Target, a ComF family protein from Paenibacillaceae (possibly one domain of it): MKDWLGRFKYRGDERLQLLFSGMFVSLFHRFLANQQWRAKDITLLTYVPLSSQRLEERGFNQAELFARGLGAAFRLPVVPLLERTRHTGKQSYKTREERIHDLRGVFVAEPSVVERLAADHHHIIIVDDVYTTGSTMNECARVIKEATPRSRVFSLTWAR

Starting design, a 64-residue minibinder: MLAAAIMSMEDEEYDVLPLRISDDGKTITLRFERLRKADDEVLDAETVTVSAEDYFRAAREAVQ

Co-folded model of the target and the binder:
Amino acid sequence: MKDWLGRFKYRGDERLQLLFSGMFVSLFHRFLANQQWRAKDITLLTYVPLSSQRLEERGFNQAELFARGLGAAFRLPVVPLLERTRHTGKQSYKTREERIHDLRGVFVAEPSVVERLAADHHHIIIVDDVYTTGSTMNECARVIKEATPRSRVFSLTWAR
Amino acid sequence: MLAAAIMSMEDEEYDVLPLRISDDGKTITLRFERLRKADDEVLDAETVTVSAEDYFRAAREAVQ
Repeated sequence: MKDWLGRFKYRGDERLQLLFSGMFVSLFHRFLANQQWRAKDITLLTYVPLSSQRLEERGFNQAELFARGLGAAFRLPVVPLLERTRHTGKQSYKTREERIHDLRGVFVAEPSVVERLAADHHHIIIVDDVYTTGSTMNECARVIKEATPRSRVFSLTWAR
Repeated sequence: MLAAAIMSMEDEEYDVLPLRISDDGKTITLRFERLRKADDEVLDAETVTVSAEDYFRAAREAVQ
């Protein structure tokens, strides 16, 4: 039953953030245990950059907050590895291929961070605050994997 | 029920689902599932009840 979450959704701010931050922490512990890893086996956390429209509406990037919370809890570096290169205006729905094509070129990996990561194997976690179809997260992962081909990239997000 | 948080890797997915808060508000029950992404088969699952106080203390520290 979801009445507990419904009560916190109705208030919709700091309490919801705490709820989901705790769930991120709990989930991350289970993931590490299943992999038989320690937190130190993760090189860095990053997050999906927020569009300018969403940033104006909210004033903050929720994915960044979740990533920084996780980093603080596990003493992992949180790095702005991805940037948006353009703001994409949506007019109408398109085919699946057209939607995937529309995301290409939207994100780039920060060159100075990529340079520091070159040559080594890394485990990188991308955090986002919304899970819908996964296409934004998949594109972010693709960009990072192309920039750092020896890295393994994992995603962490919350669902509605 | 949809997962409240999802961690994904190449062929597997790790979900946490908030099942309930006790009537007195002192415990939270969470379900963890590991799934194969190709067909959503649950490969492993565990249900855990934790102190709400401990849960939110850890959450507050993480959002510091």

The site on the target comprised a largely hydrophobic helical surface, running from Leu18 to Asn34, and a neighboring strand, from Arg152 to Trp158. The binder paired its first strand with that target strand and laid its other strands and its helix against the helical surface. All structures and binding outcomes were computational predictions, and nothing was measured. Edits refer to the binder, and each candidate was made from and compared with the baseline, the best design up to that point.

Candidate 1 carried V16N/F56I. Val16, in the binder's second strand, had touched target Met23 and Leu27, and Phe56, in its helix, had touched target Leu18 and Leu19. The predicted effect was strongly negative. No reliable pose emerged. A polar amide among hydrophobic neighbors and the loss of an aromatic ring were both plausible causes.

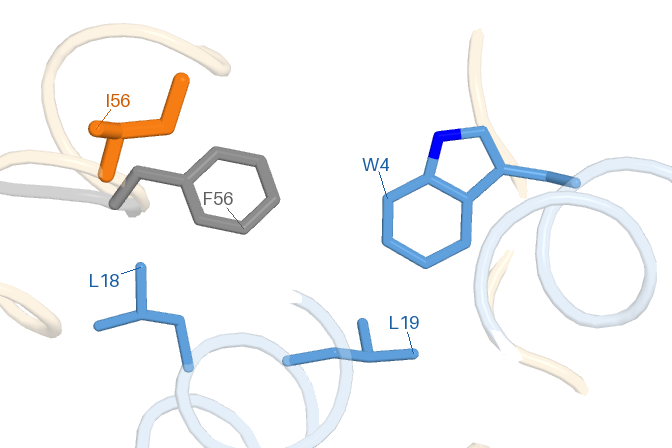
F56I, laid onto the earlier design's pose, is shown near target Trp4, Leu18 and Leu19, with the old side chain gray, the new one orange and target residues blue. These views use one predicted model apiece and draw its polar contacts as dashes; a bond that most other predictions lack is treated as absent in the text.

Candidate 2 carried F32L, in the third strand, where Phe32 had rested against target Ser26, Leu27 and Arg30. The edit was predicted to diminish binding greatly, and the complex could not be modelled with confidence. Since leucine is also hydrophobic, the position probably needed the reach or flat face of a ring.

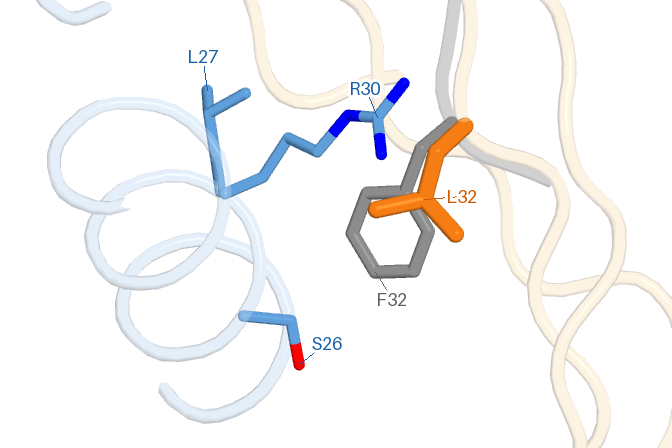
F32L is shown with target Ser26, Leu27 and Arg30.

Candidate 3 combined Y14F/F32Y. Binder Tyr14, in the second strand, had contacted target Phe31 and Asn34 and hydrogen-bonded to Asn34 and Gln35, while Phe32 lay on Ser26, Leu27 and Arg30. The predicted effect was neutral. Phe14 kept the packing without the hydrogen bonds, and Tyr32 stayed on Ser26 and Arg30, suggesting that the rings mattered more than the hydroxyls.

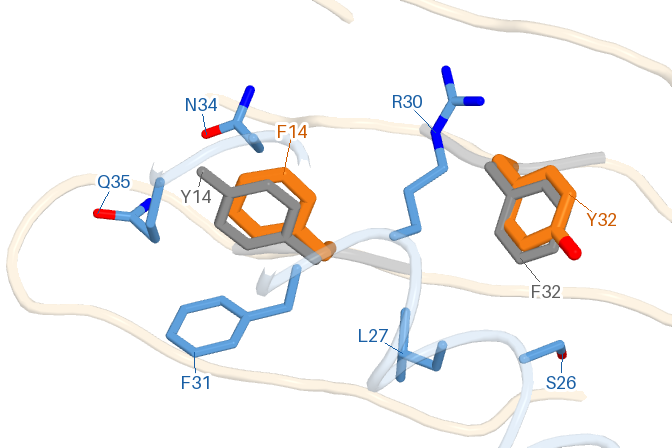
Y14F/F32Y is shown with target Ser26, Leu27, Arg30, Phe31, Asn34 and Gln35.

Candidate 4 introduced V16I/A59V. Val16 had met target Met23 and Leu27, and Ala59, in the helix, had reached only target Leu18. This candidate was predicted to bind much more tightly and became the baseline. Ile16 kept the same partners, while Val59 added target Ser21 and Gly22. Valine may have filled the space over the glycine, which has no side chain, although neither edit was tested alone.

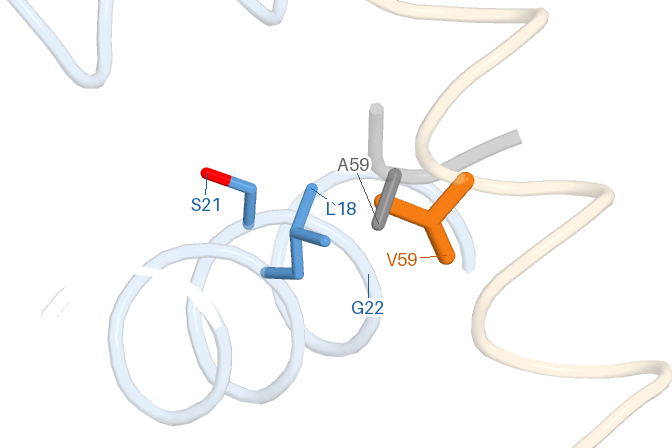
A59V is shown with target Leu18, Ser21 and Gly22.

In candidate 5, I28F/A62K, binder Ile28 of the third strand had only grazed target Leu19, and Ala62 of the helix had sat against target Ala73 with a backbone hydrogen bond. The predicted effect was negative. Phe28 made fuller contact with target Leu19, but Lys62 left Ala73 for Val25, and binder Val63 lost target Gly69. The long lysine may have unseated the end of the helix, though Phe28 could also have contributed.

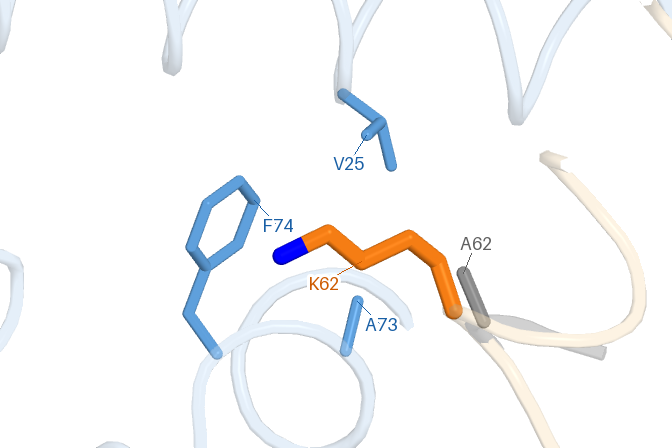
A62K is shown with target Val25, Ala73 and Phe74.

Candidate 6 carried F32P/R60M. In the baseline, Phe32 touched target Ser26 and Arg30, and Arg60, in the helix, touched target Leu18. The pair was predicted to diminish binding sharply and yielded no dependable pose. Proline removed both the aromatic ring and a backbone amide hydrogen from a strand, a likely cause, while the role of Met60 remained unknown.

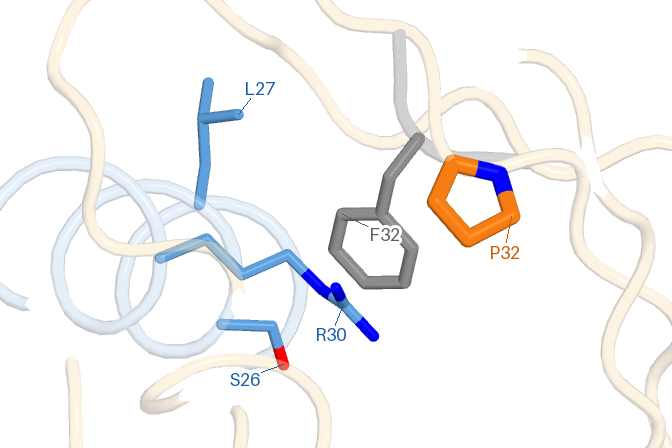
F32P, laid onto the earlier design's pose, is shown with target Ser26, Leu27 and Arg30.

Candidate 7, F32W/E46K, altered two neighbors of target Arg30: Phe32, which also touched Ser26, and Glu46 of the fourth strand, which formed a salt bridge with the arginine. It was predicted to bind more weakly. Trp32 retained only Arg30, Lys46 put a positive charge beside it, and binder Glu10 lost its salt bridge to target Arg152. Repulsion was a likely factor, but could not be separated from the larger ring.

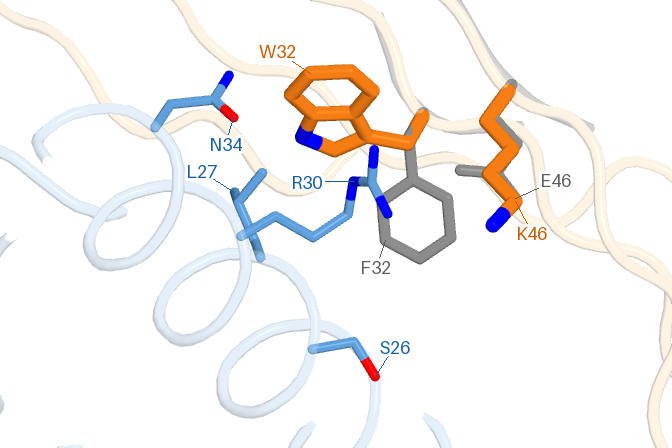
F32W/E46K is shown with target Ser26, Leu27, Arg30 and Asn34.

Candidate 8 carried Y55F, in the helix. Tyr55 had lain against target Leu19 and Gly22 and hydrogen-bonded to the backbone of Leu19 and Met23. The edit was predicted to boost binding greatly, and this candidate became the baseline. Phe55 kept the packing without the hydrogen bonds, and the pose shifted. Binder Leu2 gained target Leu19, Phe20 and Met23, while the first strand slipped by one residue along its partner, bringing Ile6 into the hydrophobic pocket that Met7 had occupied in the starting design. The hydroxyl may have held the binder in a less favorable position.

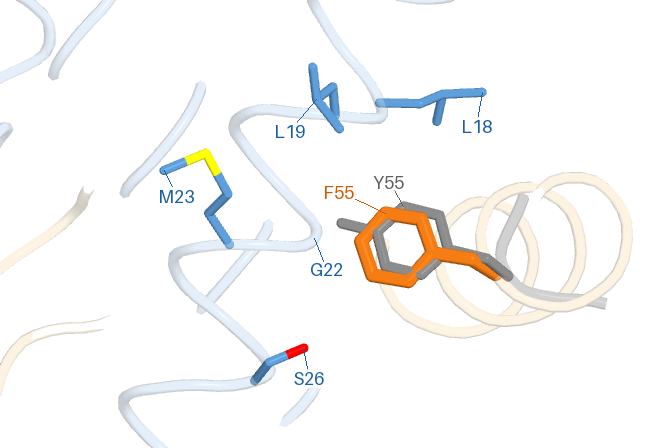
Y55F is shown with target Leu18, Leu19, Gly22, Met23 and Ser26.

Candidate 9 carried I6W, in the first strand, where Ile6 was surrounded by target Leu27, Phe28, Phe31, Phe154 and Leu156. The predicted effect was strongly negative. Trp6 kept all these neighbors and added target Ile125, so lost contact was not the explanation. The indole was perhaps too bulky for the pocket.

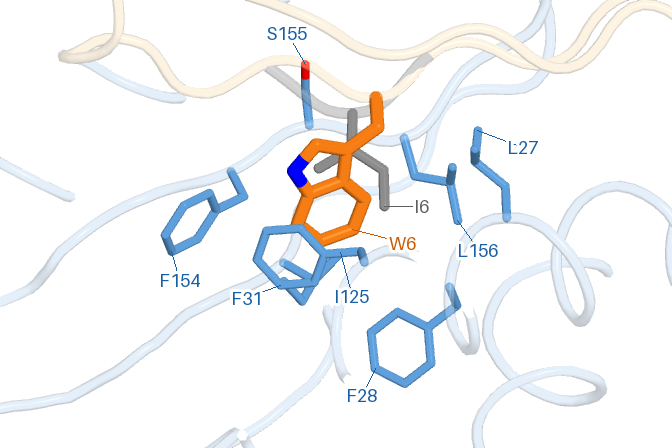
I6W is shown with target Leu27, Phe28, Phe31, Ile125, Phe154, Ser155 and Leu156.

Candidate 10, V59H, replaced the valine that faced target Leu18, Ser21 and Gly22. It was predicted to bind far more weakly. His59 touched Gly22 and Val25 instead, and the pose shifted, restoring the earlier strand pairing and pulling binder Leu2 off target Leu19, Phe20 and Met23. A larger, polar ring apparently fitted poorly where the helices came close.

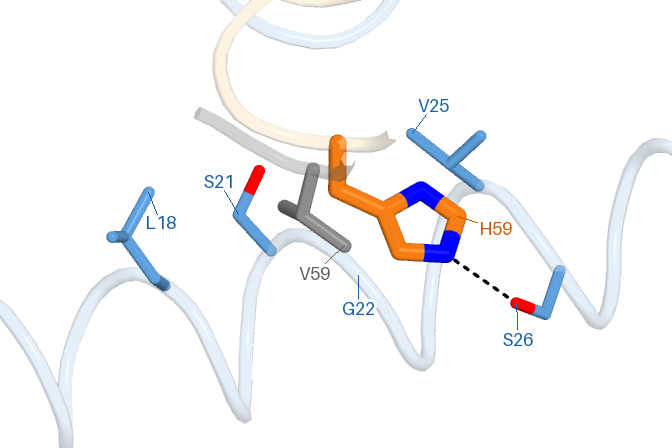
V59H is shown with target Leu18, Ser21, Gly22, Val25 and Ser26.

Candidate 11 combined A5Q/M7R in the first strand. Ala5 and Met7 had engaged target Thr157 and Ser155, respectively, through backbone hydrogen bonds. The predicted effect was positive, and the candidate became the baseline. Both pairings persisted. Gln5 also contacted target Thr157, Trp158 and Ala159 and hydrogen-bonded to the Trp158 backbone, while binder Ala4 gained Trp158 and Leu2 lost target Leu19. Arg7 added no contacts. Polar side chains may have suited these positions, which no longer faced the hydrophobic surface, but their separate contributions were unresolved.

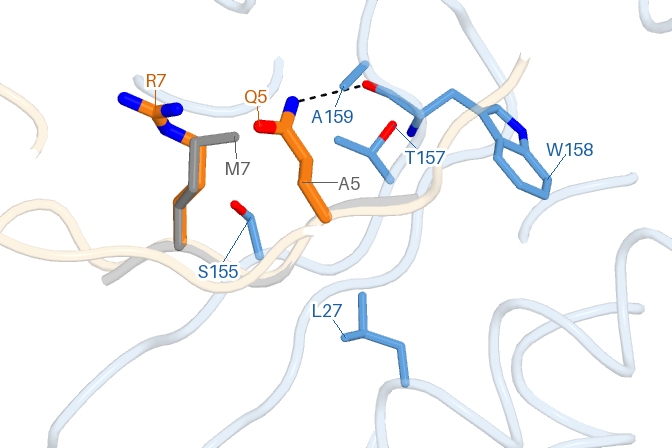
A5Q/M7R is shown with target Leu27, Ser155, Thr157, Trp158 and Ala159.

Candidate 12 carried A3R/E46D. Binder Ala3 had paired with the backbone of target Ala159, and Glu46 had formed the salt bridge to target Arg30. Predicted binding was essentially unchanged. Arg3 kept the pairing and added a hydrogen bond to the backbone of target Arg160. Asp46 preserved the salt bridge, suggesting that either acid would serve.

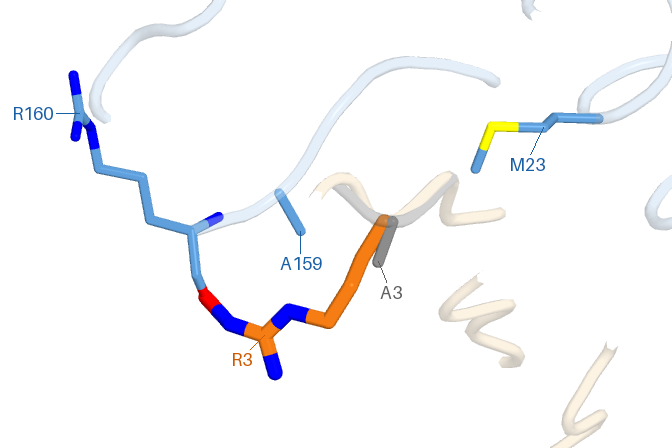
A3R is shown with target Met23, Ala159 and Arg160.

In candidate 13, D15I/F55L, Asp15 of the second strand had hydrogen-bonded to target Asn34, and Phe55 had covered target Leu19 and Gly22. The predicted effect was neutral. Ile15 met target Leu27 and Phe31, Leu55 retained only Gly22, and binder Ile28 gained target Leu19. Binder Gln5 traded its contacts with target Trp158 for a hydrogen bond to Thr157. Gains and losses may have balanced.

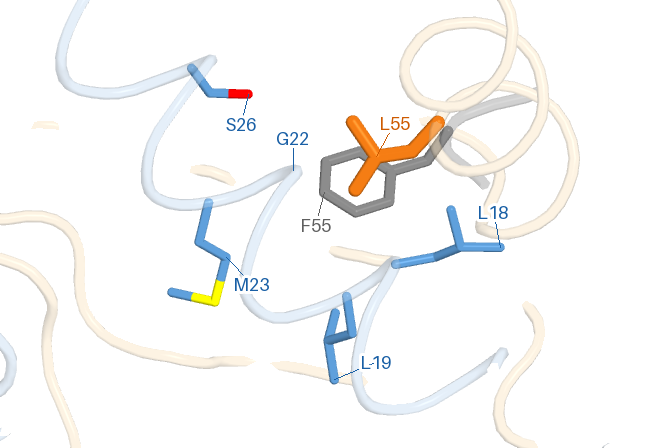
F55L is shown with target Leu18, Leu19, Gly22, Met23 and Ser26.

Candidate 14 carried I16F. In the shifted pose, Ile16 touched only target Ala159. The candidate was predicted to bind about as tightly as the baseline. Phe16 met the same alanine, and binder Gln5 again gave up Trp158 for a hydrogen bond to Thr157. Position 16 had apparently become peripheral, with room for a ring.

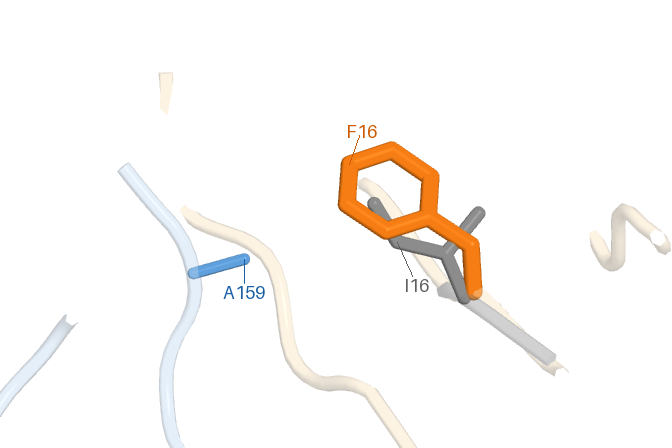
I16F is shown with target Ala159.

Candidate 15 carried V63T, at the end of the helix, where Val63 touched target Gly69. No appreciable change in binding was predicted. Thr63 kept that contact, probably because threonine closely resembles valine in size and branching.

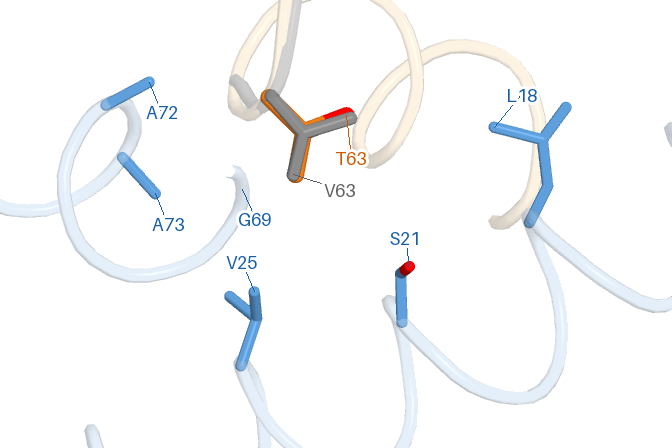
V63T is shown with target Leu18, Ser21, Val25, Gly69, Ala72 and Ala73.

Candidate 16 carried F32Y alone, replacing the ring that lay on target Ser26 and Arg30. The predicted effect was negligible. Tyr32 contacted Leu27 and Arg30, consistent with a position that accepted a six-membered aromatic ring with or without a hydroxyl.

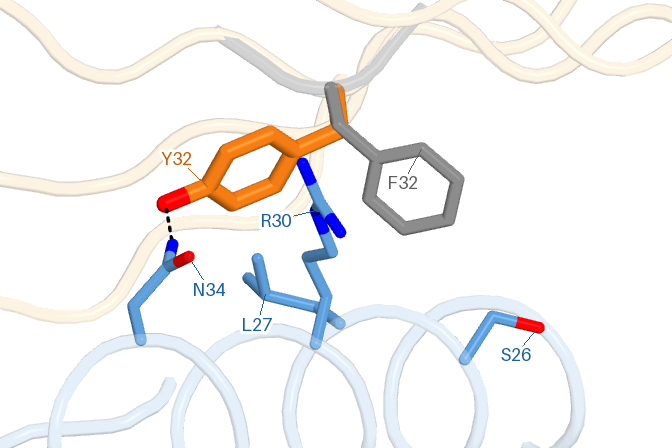
F32Y is shown with target Ser26, Leu27, Arg30 and Asn34.

Candidate 17 combined L17I/R60P. Binder Leu17, in the second strand, had spanned target Met23, Ser26 and Leu27, and Arg60 had touched target Leu18. These edits were predicted to diminish binding severely. Ile17 reached only Leu27. Pro60 still touched Leu18, but binder Ala62 lost contact with target Ala73. Proline may have distorted the helix, although it was not tested alone.

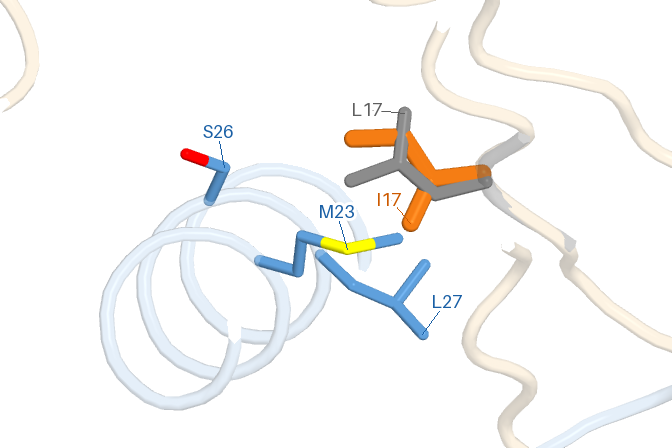
L17I is shown with target Met23, Ser26 and Leu27.

Candidate 18 carried L2Y/Q5D. Leu2, in the binder's N-terminal loop, had contacted target Phe20, Met23 and Trp158, and Gln5 had lain along Thr157, Trp158 and Ala159. Predicted binding stayed about level. Tyr2 exchanged Trp158 for target Leu19, and Asp5 kept the backbone pairing and added a hydrogen bond to Thr157. Some nearby contacts lapsed, including that of binder Ile6 with target Phe28. The specific contacts of Gln5 thus seemed replaceable.

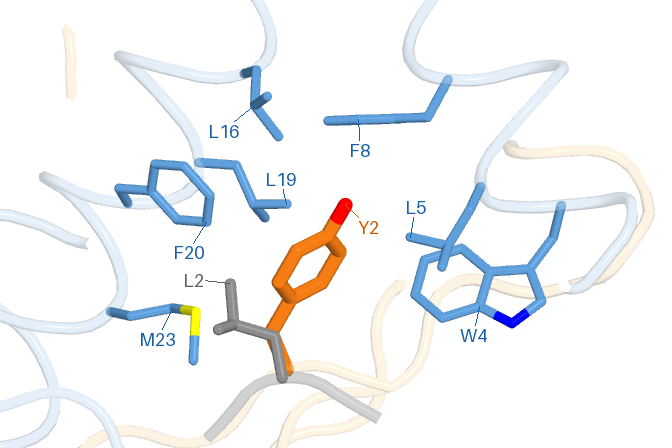
L2Y is shown with target Trp4, Leu5, Phe8, Leu16, Leu19, Phe20 and Met23.

Candidate 19 carried L17V/F55L. Leu17 had touched target Met23, Ser26 and Leu27, and Phe55 had touched target Leu19 and Gly22. The predicted effect was neutral. Val17 kept only Leu27 and Leu55 merely brushed target Leu19, while binder Asp44 and Glu53 formed salt bridges to target Arg30 and Arg15, respectively, which may have compensated. Because Val17 lost the same contacts as Ile17, Pro60 became the likelier cause of the decline in candidate 17.

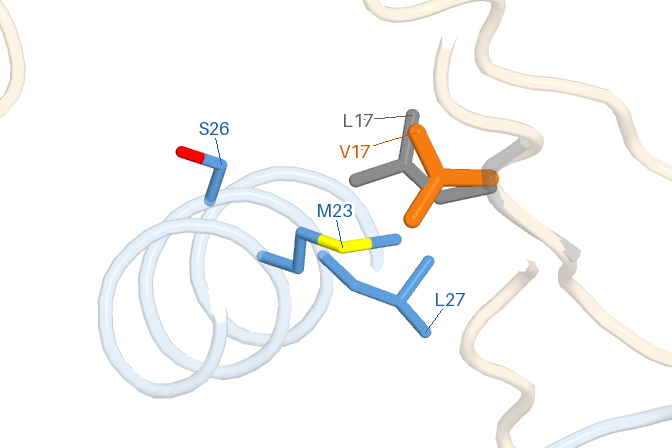
L17V is shown with target Met23, Ser26 and Leu27.

The best design overall was candidate 11, which carried A5Q/M7R/V16I/Y55F/A59V and was predicted to bind much more tightly than the starting design, with a confidently modelled interface.

Final design: MLAAQIRSMEDEEYDILPLRISDDGKTITLRFERLRKADDEVLDAETVTVSAEDFFRAVREAVQ

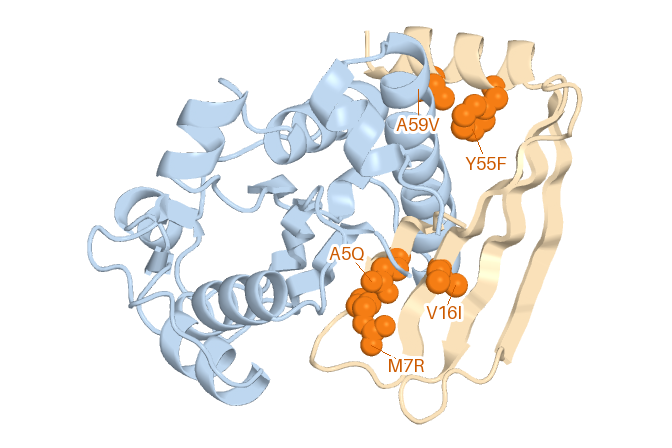
The whole final complex is shown with the target pale blue, the binder pale orange and the side chains that differ from the start as orange spheres.

For this target, the predictions favored a binder strand paired through positions 3, 5 and 7 with target Ala159, Thr157 and Ser155, where polar side chains were accepted. They favored isoleucine over tryptophan at position 6, in the pocket of target Leu27, Phe28, Phe31, Phe154 and Leu156, and leucine or tyrosine at position 2, against target Phe20 and Met23. Beside target Arg30, they favored phenylalanine or tyrosine at position 32 and an acid at position 46. Along target Leu18 to Gly22, they favored a nonpolar residue without a hydroxyl at position 55 and a compact one, valine, at position 59.

The clearest predicted liabilities were leucine at position 32, tryptophan at 6, histidine at 59 and tyrosine at 55. Proline in the third strand or the helix, lysine at 46 or 62, and the pairing of asparagine at 16 with isoleucine at 56 also looked best avoided, although each of these substitutions was seen only alongside another edit.